# Fitting a helical minibinder to the enamine deaminase RidA

A surface made largely of loops poses a mixed chemical problem. On this face of RidA, an enamine deaminase from Alphaproteobacteria, exposed backbone and charged side chains lie among scattered nonpolar groups. A binder that covers the nonpolar groups also strips water from their polar neighbours, and it has to repay that cost.

Target sequence: MNKTIQTDKAPPSFSDYAQAVEVPAGARTVYVSGQVGVGLDGITPEDPSKQHELAWQNAFAILNDAGMDKTDIVEVFAILTSRADLSTYREVRDRMLAGHLTASTIMVAELASPDWKVEIAVRAAKTDAP

Starting binder, 85 residues: GYTPADLGEIAALYAQMAPLLVKVQPLRKELQKVETLFSDGDPGDREAQARYAREIEELRAKIHVIHKKLNKIMNRLEQIYLAGQ

Structure prediction before any mutation:
């Protein structure tokens, strides 16, 4: 089982993320390429909340094909195109992860398309049963 | 720039954050402890493993409630920052 790490020697987490996540030896790892809010039809929703939700759904679909789910996620690297979207990002993340804690980095930067508001790169790890 | 009203609200928001951070810290430490008990425990002791799994879910739920309150404070601080640019 992946384990959260908590120490009083560093600032506390302010949101649903862990200060660190420890992956046990022998776990298999999956690195999901950055997912943007683009559907299989190639359409990016204009609604920021729907675009964020779709990026998460894309990441979950890839993990499910690898025999993993959201509880196997250990790290999320998120890129937002605006600080104005931070509240949307937190609200959608917390709903999609349903209280599951990960290591987390959030950055504000431009993305390759002006239509994209979010990109989410997910790392997961699982110790398979023998 | 911040107005005097903005500065007052910022101070009040930080004052609200402090007790929430104090409240969540022991819950996060207990979560780490129970996760360790689950991982180090005997997988054949199904009753103990089920008890640890329930404790983990209960602790995550309690932590999540506090983090939702912290998120609302963070969202308001960010709104004040953006309005002051």
């Amino acid at each position: 089982m992946n384990k959260t790490i908590q120490t009083d020697k560093a600032p506390p987490s302010f949101s649903d993320y862990a200060q660190a996540v420890e992956v046990p030896a022998g776990a298999r790892t999956v690195y999901v390429s950055g997912q943007v809010g683009v559907g299989l039809d190639g359409i990016t929703p204009e609604d920021p909340s729907k675009q964020h939700e779709l990026a998460w759904q894309n990441a979950f679909a890839i993990l499910n094909d690898a025999g993993m789910d959201k509880t196997d996620i250990v790290e999320v690297f998120a890129i937002l195109t605006s600080r104005a979207d931070l509240s949307t990002y937190r609200e959608v993340r917390d709903r999609m992860l349903a209280g599951h804690l990960t290591a987390s980095t959030i950055m504000v930067a431009e993305l390759a398309s002006p239509d994209w508001k979010v990109e989410i790169a997910v790392r997961a790890a699982k110790t398979d049963a023998p | 720039g911040y107005t005097p009203a903005d500065l007052g609200e910022i101070a009040a928001l930080y004052a609200q954050m402090a007790p929430l951070l104090v409240k969540v810290q022991p819950l996060r430490k207990e979560l780490q402890k129970v996760e360790t008990l689950f991982s180090d425990g005997d997988p054949g002791d199904r009753e103990a493993q089920a008890r640890y799994a329930r404790e983990i879910e209960e602790l995550r739920a309690k932590i999540h409630v506090i983090h939702k309150k912290l998120n609302k404070i963070m969202n308001r601080l960010e709104q004040i920052y953006l309005a002051g640019q």

Every structure and outcome described here was computed, and none was measured.

In the starting model, binder helix 1 followed the target's N-terminal segment, from M1 to the loop bearing P12 and F14. Helix 2 met target S15 and D16 and continued along the target helix containing R90 and D94. Each trial made substitutions in the incumbent, the best design so far, and was judged against it.

## Trial 1: H64->K/E78->F

Carrying H64->K/E78->F, the binder was predicted to interact more weakly with the target than the incumbent did. On helix 2, binder H64 had hydrogen-bonded to target D16, while binder E78 had rested against target L86 and formed a salt bridge with R90. The variant could not be placed reliably, so its contacts were unknown. Phenylalanine cannot supply a salt bridge, which suggested one cause, although the two substitutions were not separated. The starting design remained the incumbent.

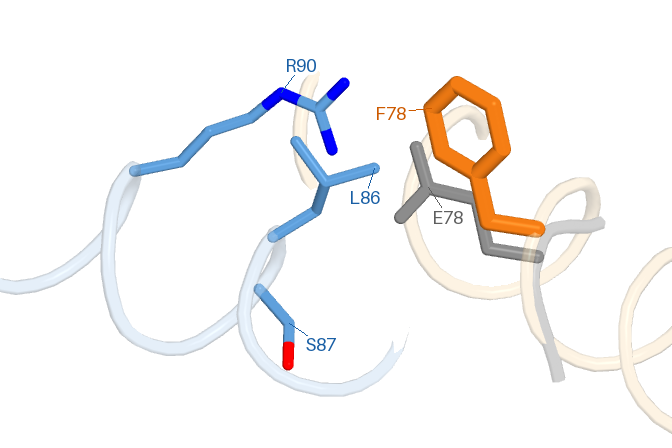
Binder E78->F beside target L86, S87 and R90, with the old side chain gray, the new one orange and target residues blue. Only one of the repeated predictions is pictured each time, with dashes for its possible hydrogen bonds; the text counts only contacts that most of the models share.

## Trial 2: I63->M/E78->K

With I63->M/E78->K in place, the modelled engagement of the target was far worse. Binder I63 had made no lasting target contact, and no dependable arrangement emerged for the variant. Lysine reversed the charge facing target R90, so repulsion in place of attraction was a plausible explanation. Both substitutions were dropped.

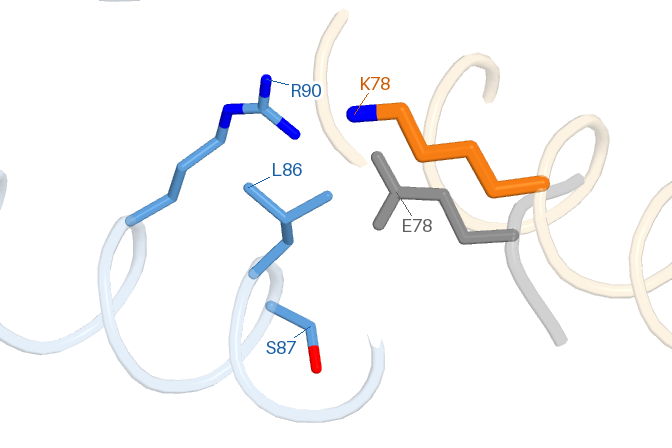
Binder E78->K with target L86, S87 and R90.

## Trial 3: F38->W/H67->F

Scoring F38->W/H67->F suggested essentially unchanged predicted binding. Binder W38 lay against target M1, as phenylalanine had. Binder H67 had hydrogen-bonded to target D16 and the S15 backbone, whereas F67 lay along the loop from S13 to D16 without those bonds. Broader packing may have offset the lost polar interactions. The incumbent was retained.

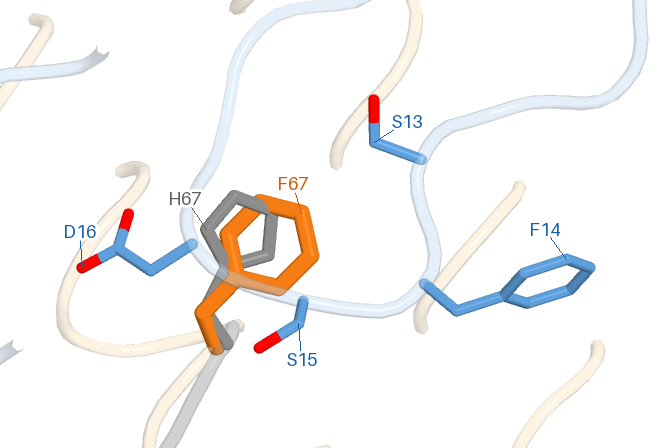
Binder H67->F with target S13, F14, S15 and D16.

## Trial 4: M74->E/E78->K

Variant M74->E/E78->K was predicted to be affinity-lowering. Binder M74 had only grazed target R90. A glutamate there might in principle have replaced the negative charge removed from position 78, but the model gave no trustworthy placement in which to check. This second setback involving E78->K was consistent with target R90 preferring an acidic partner at that position. Neither substitution was kept.

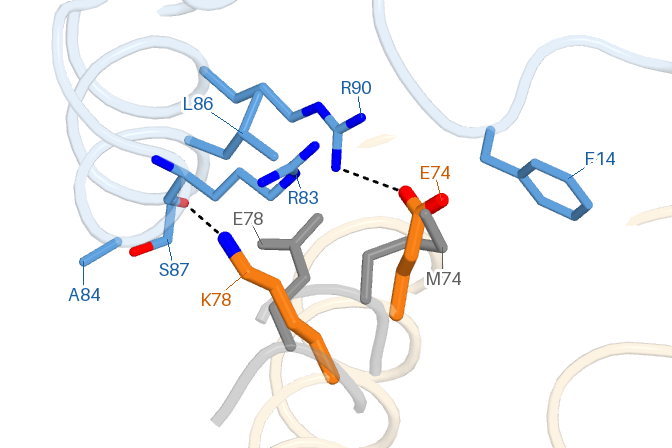
Binder M74->E/E78->K with target residues including F14, L86, S87 and R90.

## Trial 5: L70->F/L82->K

Once L70->F/L82->K was introduced, binding was expected to stay about level with the incumbent. Binder F70 settled against target F14, which leucine had scarcely reached. Binder K82 kept leucine's contact with target A84 but lost R83, and binder R28 gained a hydrogen bond to target S13. These gains and losses may have cancelled, or each may have mattered little. The starting design stayed.

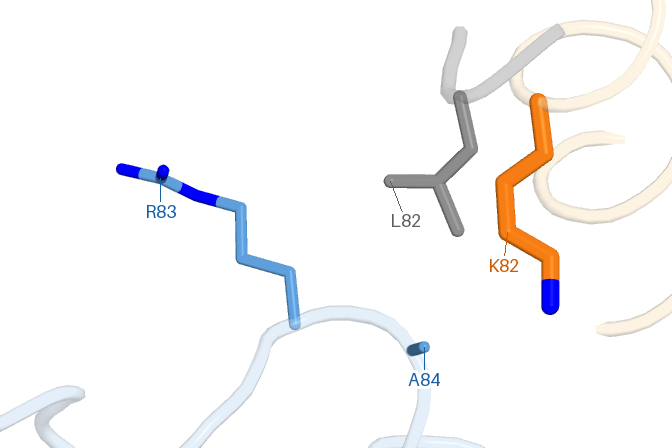
Binder L82->K with target R83 and A84.

## Trial 6: H64->Y/I66->T

Carrying H64->Y/I66->T, the binder formed a stronger predicted interaction than the incumbent. Binder position 64 exchanged its hydrogen bond to target D16 for packing against G99, and binder Q32 picked up contact with target T4. Glycine leaves its backbone accessible, so it can offer a good resting place for an aromatic ring. Neither residue at binder position 66 touched the target consistently, making tyrosine the likelier contributor, though an indirect effect of threonine remained possible. Both were carried forward.

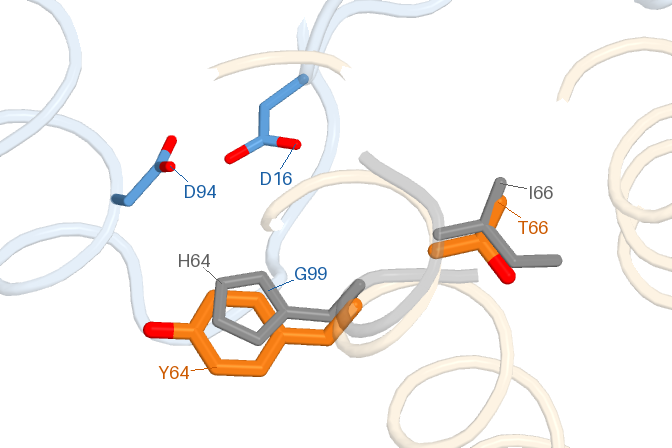
Binder H64->Y/I66->T with target D16, D94 and G99.

## Trial 7: M74->L/E78->D

With M74->L/E78->D in place, the target was predicted to be better engaged. Binder M74 had merely brushed target F14 and R90, whereas L74 packed against both and against S15. Binder D78, though shorter than glutamate, preserved the contact with target L86 and the salt bridge to R90. Binder H67 also regained its hydrogen bond to the target S15 backbone. The pair appeared to improve nonpolar fit without sacrificing charge pairing, and this variant became the incumbent.

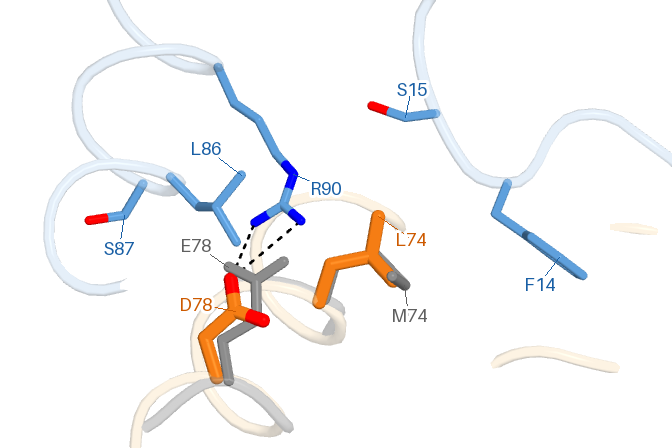
Binder M74->L/E78->D with target F14, S15, L86, S87 and R90.

## Trial 8: Q25->N/E30->R/R60->L

Scoring Q25->N/E30->R/R60->L pointed to better predicted binding. On helix 1, binder Q25 had leaned on target P12, while the shorter N25 hydrogen-bonded to target Q6 and D8. On helix 2, binder R60 had skimmed target G99 and H100, while L60 found a nonpolar partner in target L101. Binder position 30 had no persistent contact before or after, and binder R28 lost a bond to the target S15 backbone. Either the new hydrogen bonds or the leucine packing could have supplied the gain. All three substitutions were carried forward.

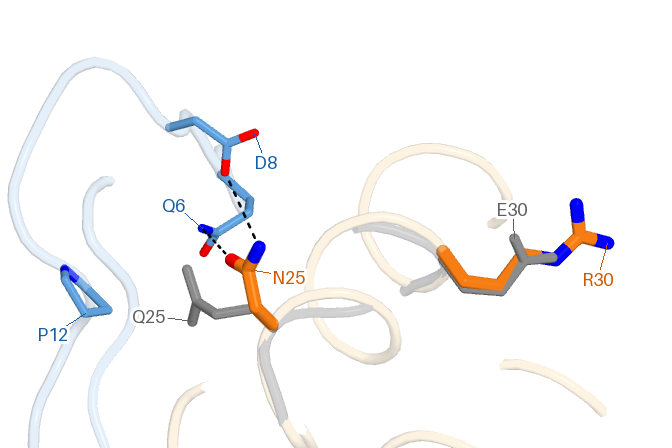
Binder Q25->N/E30->R with target Q6, D8 and P12.

## Trial 9: R28->L/Q32->L/Y64->H

Variant R28->L/Q32->L/Y64->H was computed to be affinity-lowering. Binder L28 still touched target Q6 but lost arginine's packing and backbone hydrogen bond at S13. Binder L32 gave up glutamine's bond to the target Q6 backbone and most of its packing on T4 and I5. Binder H64 recovered the bond to target D16 and kept G99, but lost the D94 contact that tyrosine had by then acquired.

Elsewhere, binder H67 gained bonds to target S13, and binder D78 slipped off target L86. Leaving target backbone without polar partners may have been costly, but no single substitution could be blamed. The incumbent stood.

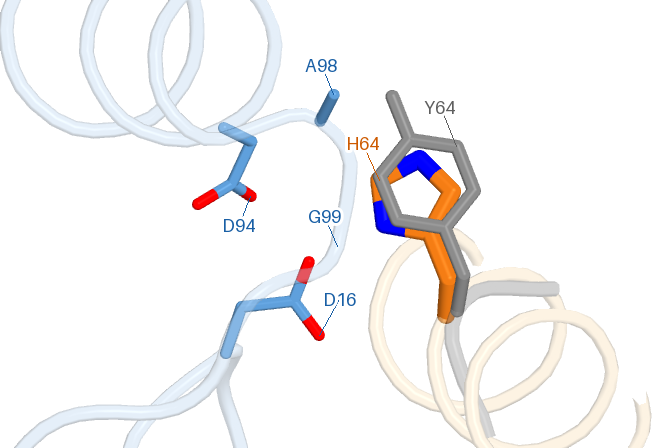
Binder Y64->H with target D16, D94, A98 and G99.

## Trial 10: L31->I/E35->F/L70->V

Once L31->I/E35->F/L70->V was introduced, binding was expected to fall far below that of the incumbent. Binder E35 had lain against target K3 and T4, hydrogen-bonding to both the backbone and the side chain of T4. Binder L31 and L70 had made only marginal contacts. The variant had no reliable bound structure, but the loss of glutamate's bonds was a reasonable suspect. Isoleucine and valine are also beta-branched and generally suit helices less well than leucine. The variant was discarded.

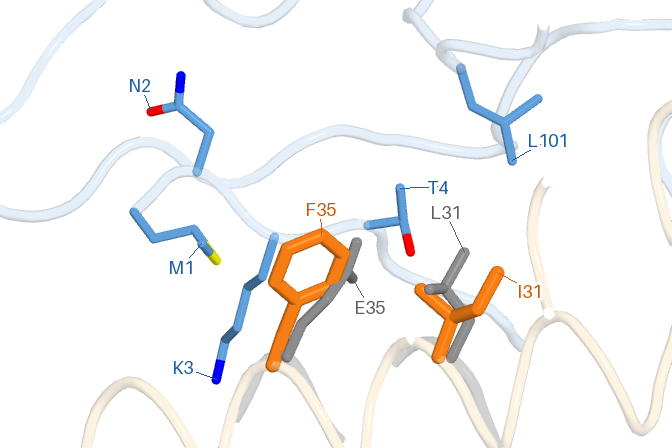
Binder L31->I/E35->F with target M1, N2, K3, T4 and L101.

## Trial 11: L74->K/L82->Y

Carrying L74->K/L82->Y, the binder formed a far weaker modelled interaction. Binder K74 lost leucine's packing on target F14 and put a positive charge close to target R90, a likely double penalty. Binder position 82 shifted from target A84 to R83. Binder N25 lost its bonds to target Q6 and D8, and binder N71 replaced H67 in bonding to target D16, so the disturbance reached both helices. Neither substitution was retained.

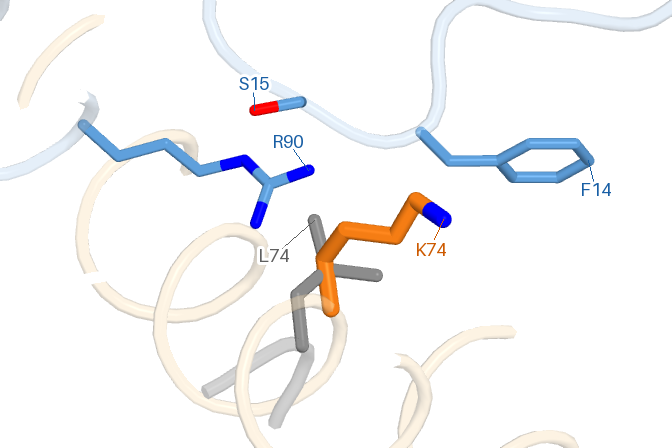
Binder L74->K with target F14, S15 and R90.

## Trial 12: L21->F/N71->Y/L82->I

With L21->F/N71->Y/L82->I in place, predicted engagement of the target was far worse. Binder F21 kept the contacts with target P12 and F14, and position 82 again moved from target A84 to R83. Binder N71 had linked target S15 and D94 through hydrogen bonds, whereas Y71 simply lay against R90 and D94. Bonds from binder N25 to target Q6 and D8, and from binder H67 to target D16, also disappeared. Tyrosine may have been too large for a space that suited a small amide. The incumbent was unchanged.

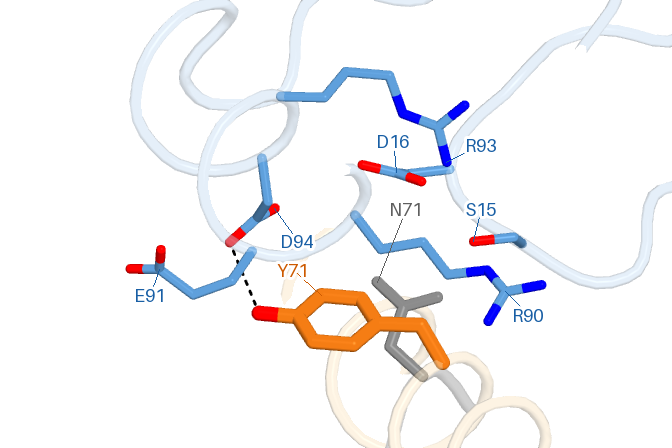
Binder N71->Y with target residues including S15, D16, R90 and D94.

## Trial 13: I63->A/N71->Y

Scoring I63->A/N71->Y suggested far poorer predicted binding. The variant could not be positioned with any certainty. Because binder I63 had no stable target contact, the result strengthened the inference that binder N71's link between target S15 and D94 mattered. Alanine could still have altered the binder's own packing. Both substitutions were set aside.

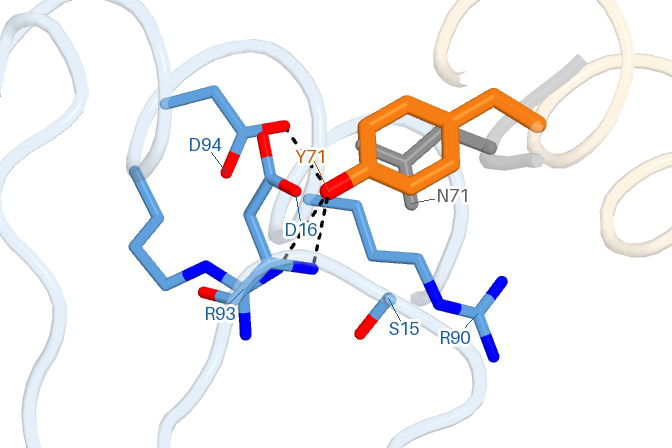
Binder N71->Y with target S15, D16, R90, R93 and D94.

## Trial 14: N25->L/N75->T

Variant N25->L/N75->T was predicted to be strongly affinity-lowering. Binder L25 touched target Q6 but could not reproduce asparagine's hydrogen bonds to Q6 and D8. Binder T75 stayed against target S87 but lost the bond to R90. Binder R28 also moved from the backbone of target S13 to that of S15 and Y17. Both substituted sites kept some contact, suggesting that proximity alone did not replace their hydrogen bonds. The incumbent kept both asparagines.

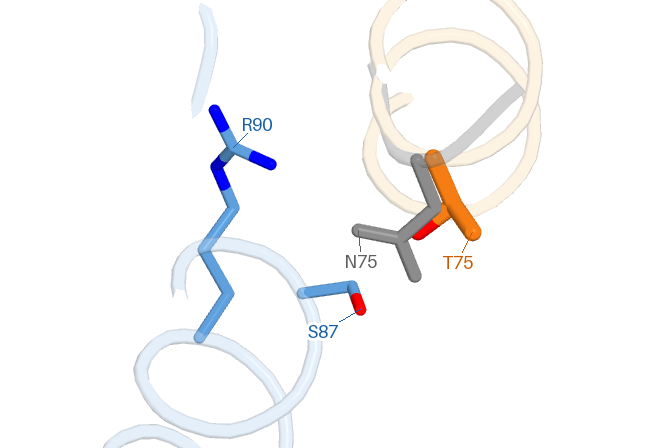
Binder N75->T with target S87 and R90.

## Trial 15: N25->F/F38->H/L74->P

Once N25->F/F38->H/L74->P was introduced, binding was expected to decrease sharply. Binder F25 lay against target T7 and D8 without asparagine's hydrogen bonds, and binder K29 traded its salt bridge with target D8 for a bond to the Q6 backbone. Binder H38 still met target M1. Binder P74 lost target F14 and hardly reached R90, and because proline lacks a backbone amide hydrogen, it may also have distorted helix 2. New contacts from binder R28 and S39 evidently did not compensate, and the variant was dropped.

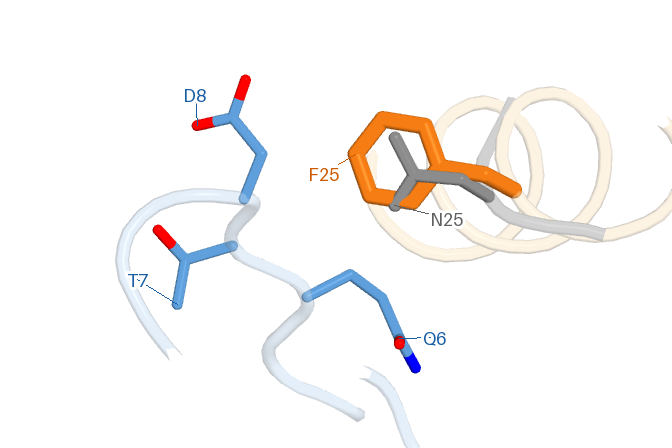
Binder N25->F with target Q6, T7 and D8.

## Trial 16: R28->M/A53->L

Carrying R28->M/A53->L, the binder was predicted to interact more strongly than the incumbent. Binder M28 gave up arginine's contacts with target S13, kept Q6, and reached the nonpolar A18 and L101. Binder L53 lightly touched target M1, where alanine had made no regular contact, and binder L70 settled against target F14.

Leucine at position 28 had reached only target Q6 in trial 9, so methionine's longer, flexible chain may have been the better fit, although neither was tested alone. Both substitutions were kept.

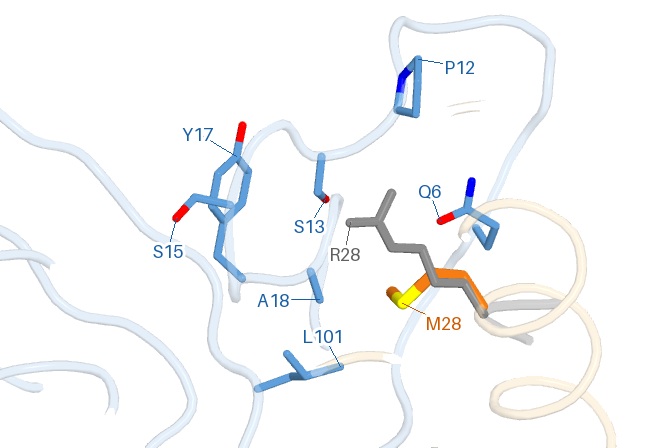
Binder R28->M with target residues including Q6, S13, A18 and L101.

## The final design

The best design overall came from trial 16 and carried Q25->N/R28->M/E30->R/A53->L/R60->L/H64->Y/I66->T/M74->L/E78->D. Its predicted binding was far better than that of the start, and its interface was modelled with confidence.

Final sequence: GYTPADLGEIAALYAQMAPLLVKVNPLMKRLQKVETLFSDGDPGDREAQARYLREIEELLAKIYVTHKKLNKILNRLDQIYLAGQ

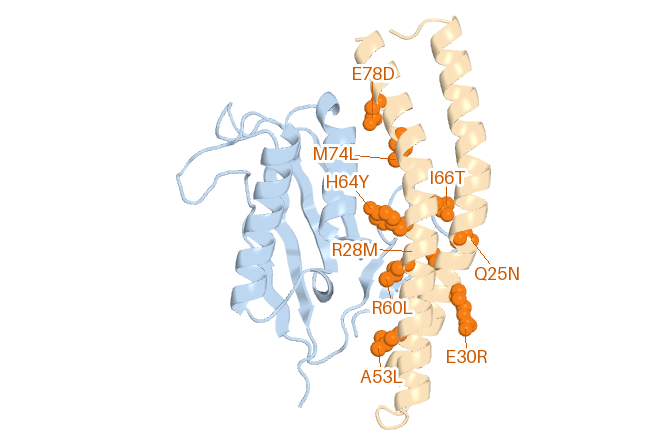
The whole final complex, with the target pale blue, the binder pale orange and side chains that differ from the start as orange spheres.

## What this target wants from a binder

The predictions favored nonpolar side chains wherever the target offered a nonpolar partner: binder M17, L21, L70 and L74 around target F14, binder M28 and L60 against target L101, and binder F38 and I56 against target M1. They also favored designs with tyrosine at binder position 64, over target D94 and G99.

Between those patches, they favored closely matched polar groups. On helix 1, binder N25, K29, Q32 and E35 held the target's T4, Q6 and D8. On helix 2, the small amide of binder N71 joined target S15 to D94, while binder N75 and an acid at position 78 paired with target R90. Binder positions 38, 67, 70 and 82 each tolerated an alternative in paired substitutions.

Because substitutions always came in groups, these individual preferences remained inferences. Within that limit, the predictions argued against positive charge at binder positions 74 and 78, proline within helix 2, and hydrophobic or aromatic replacements for the polar side chains at binder positions 25, 32, 35, 71 and 78.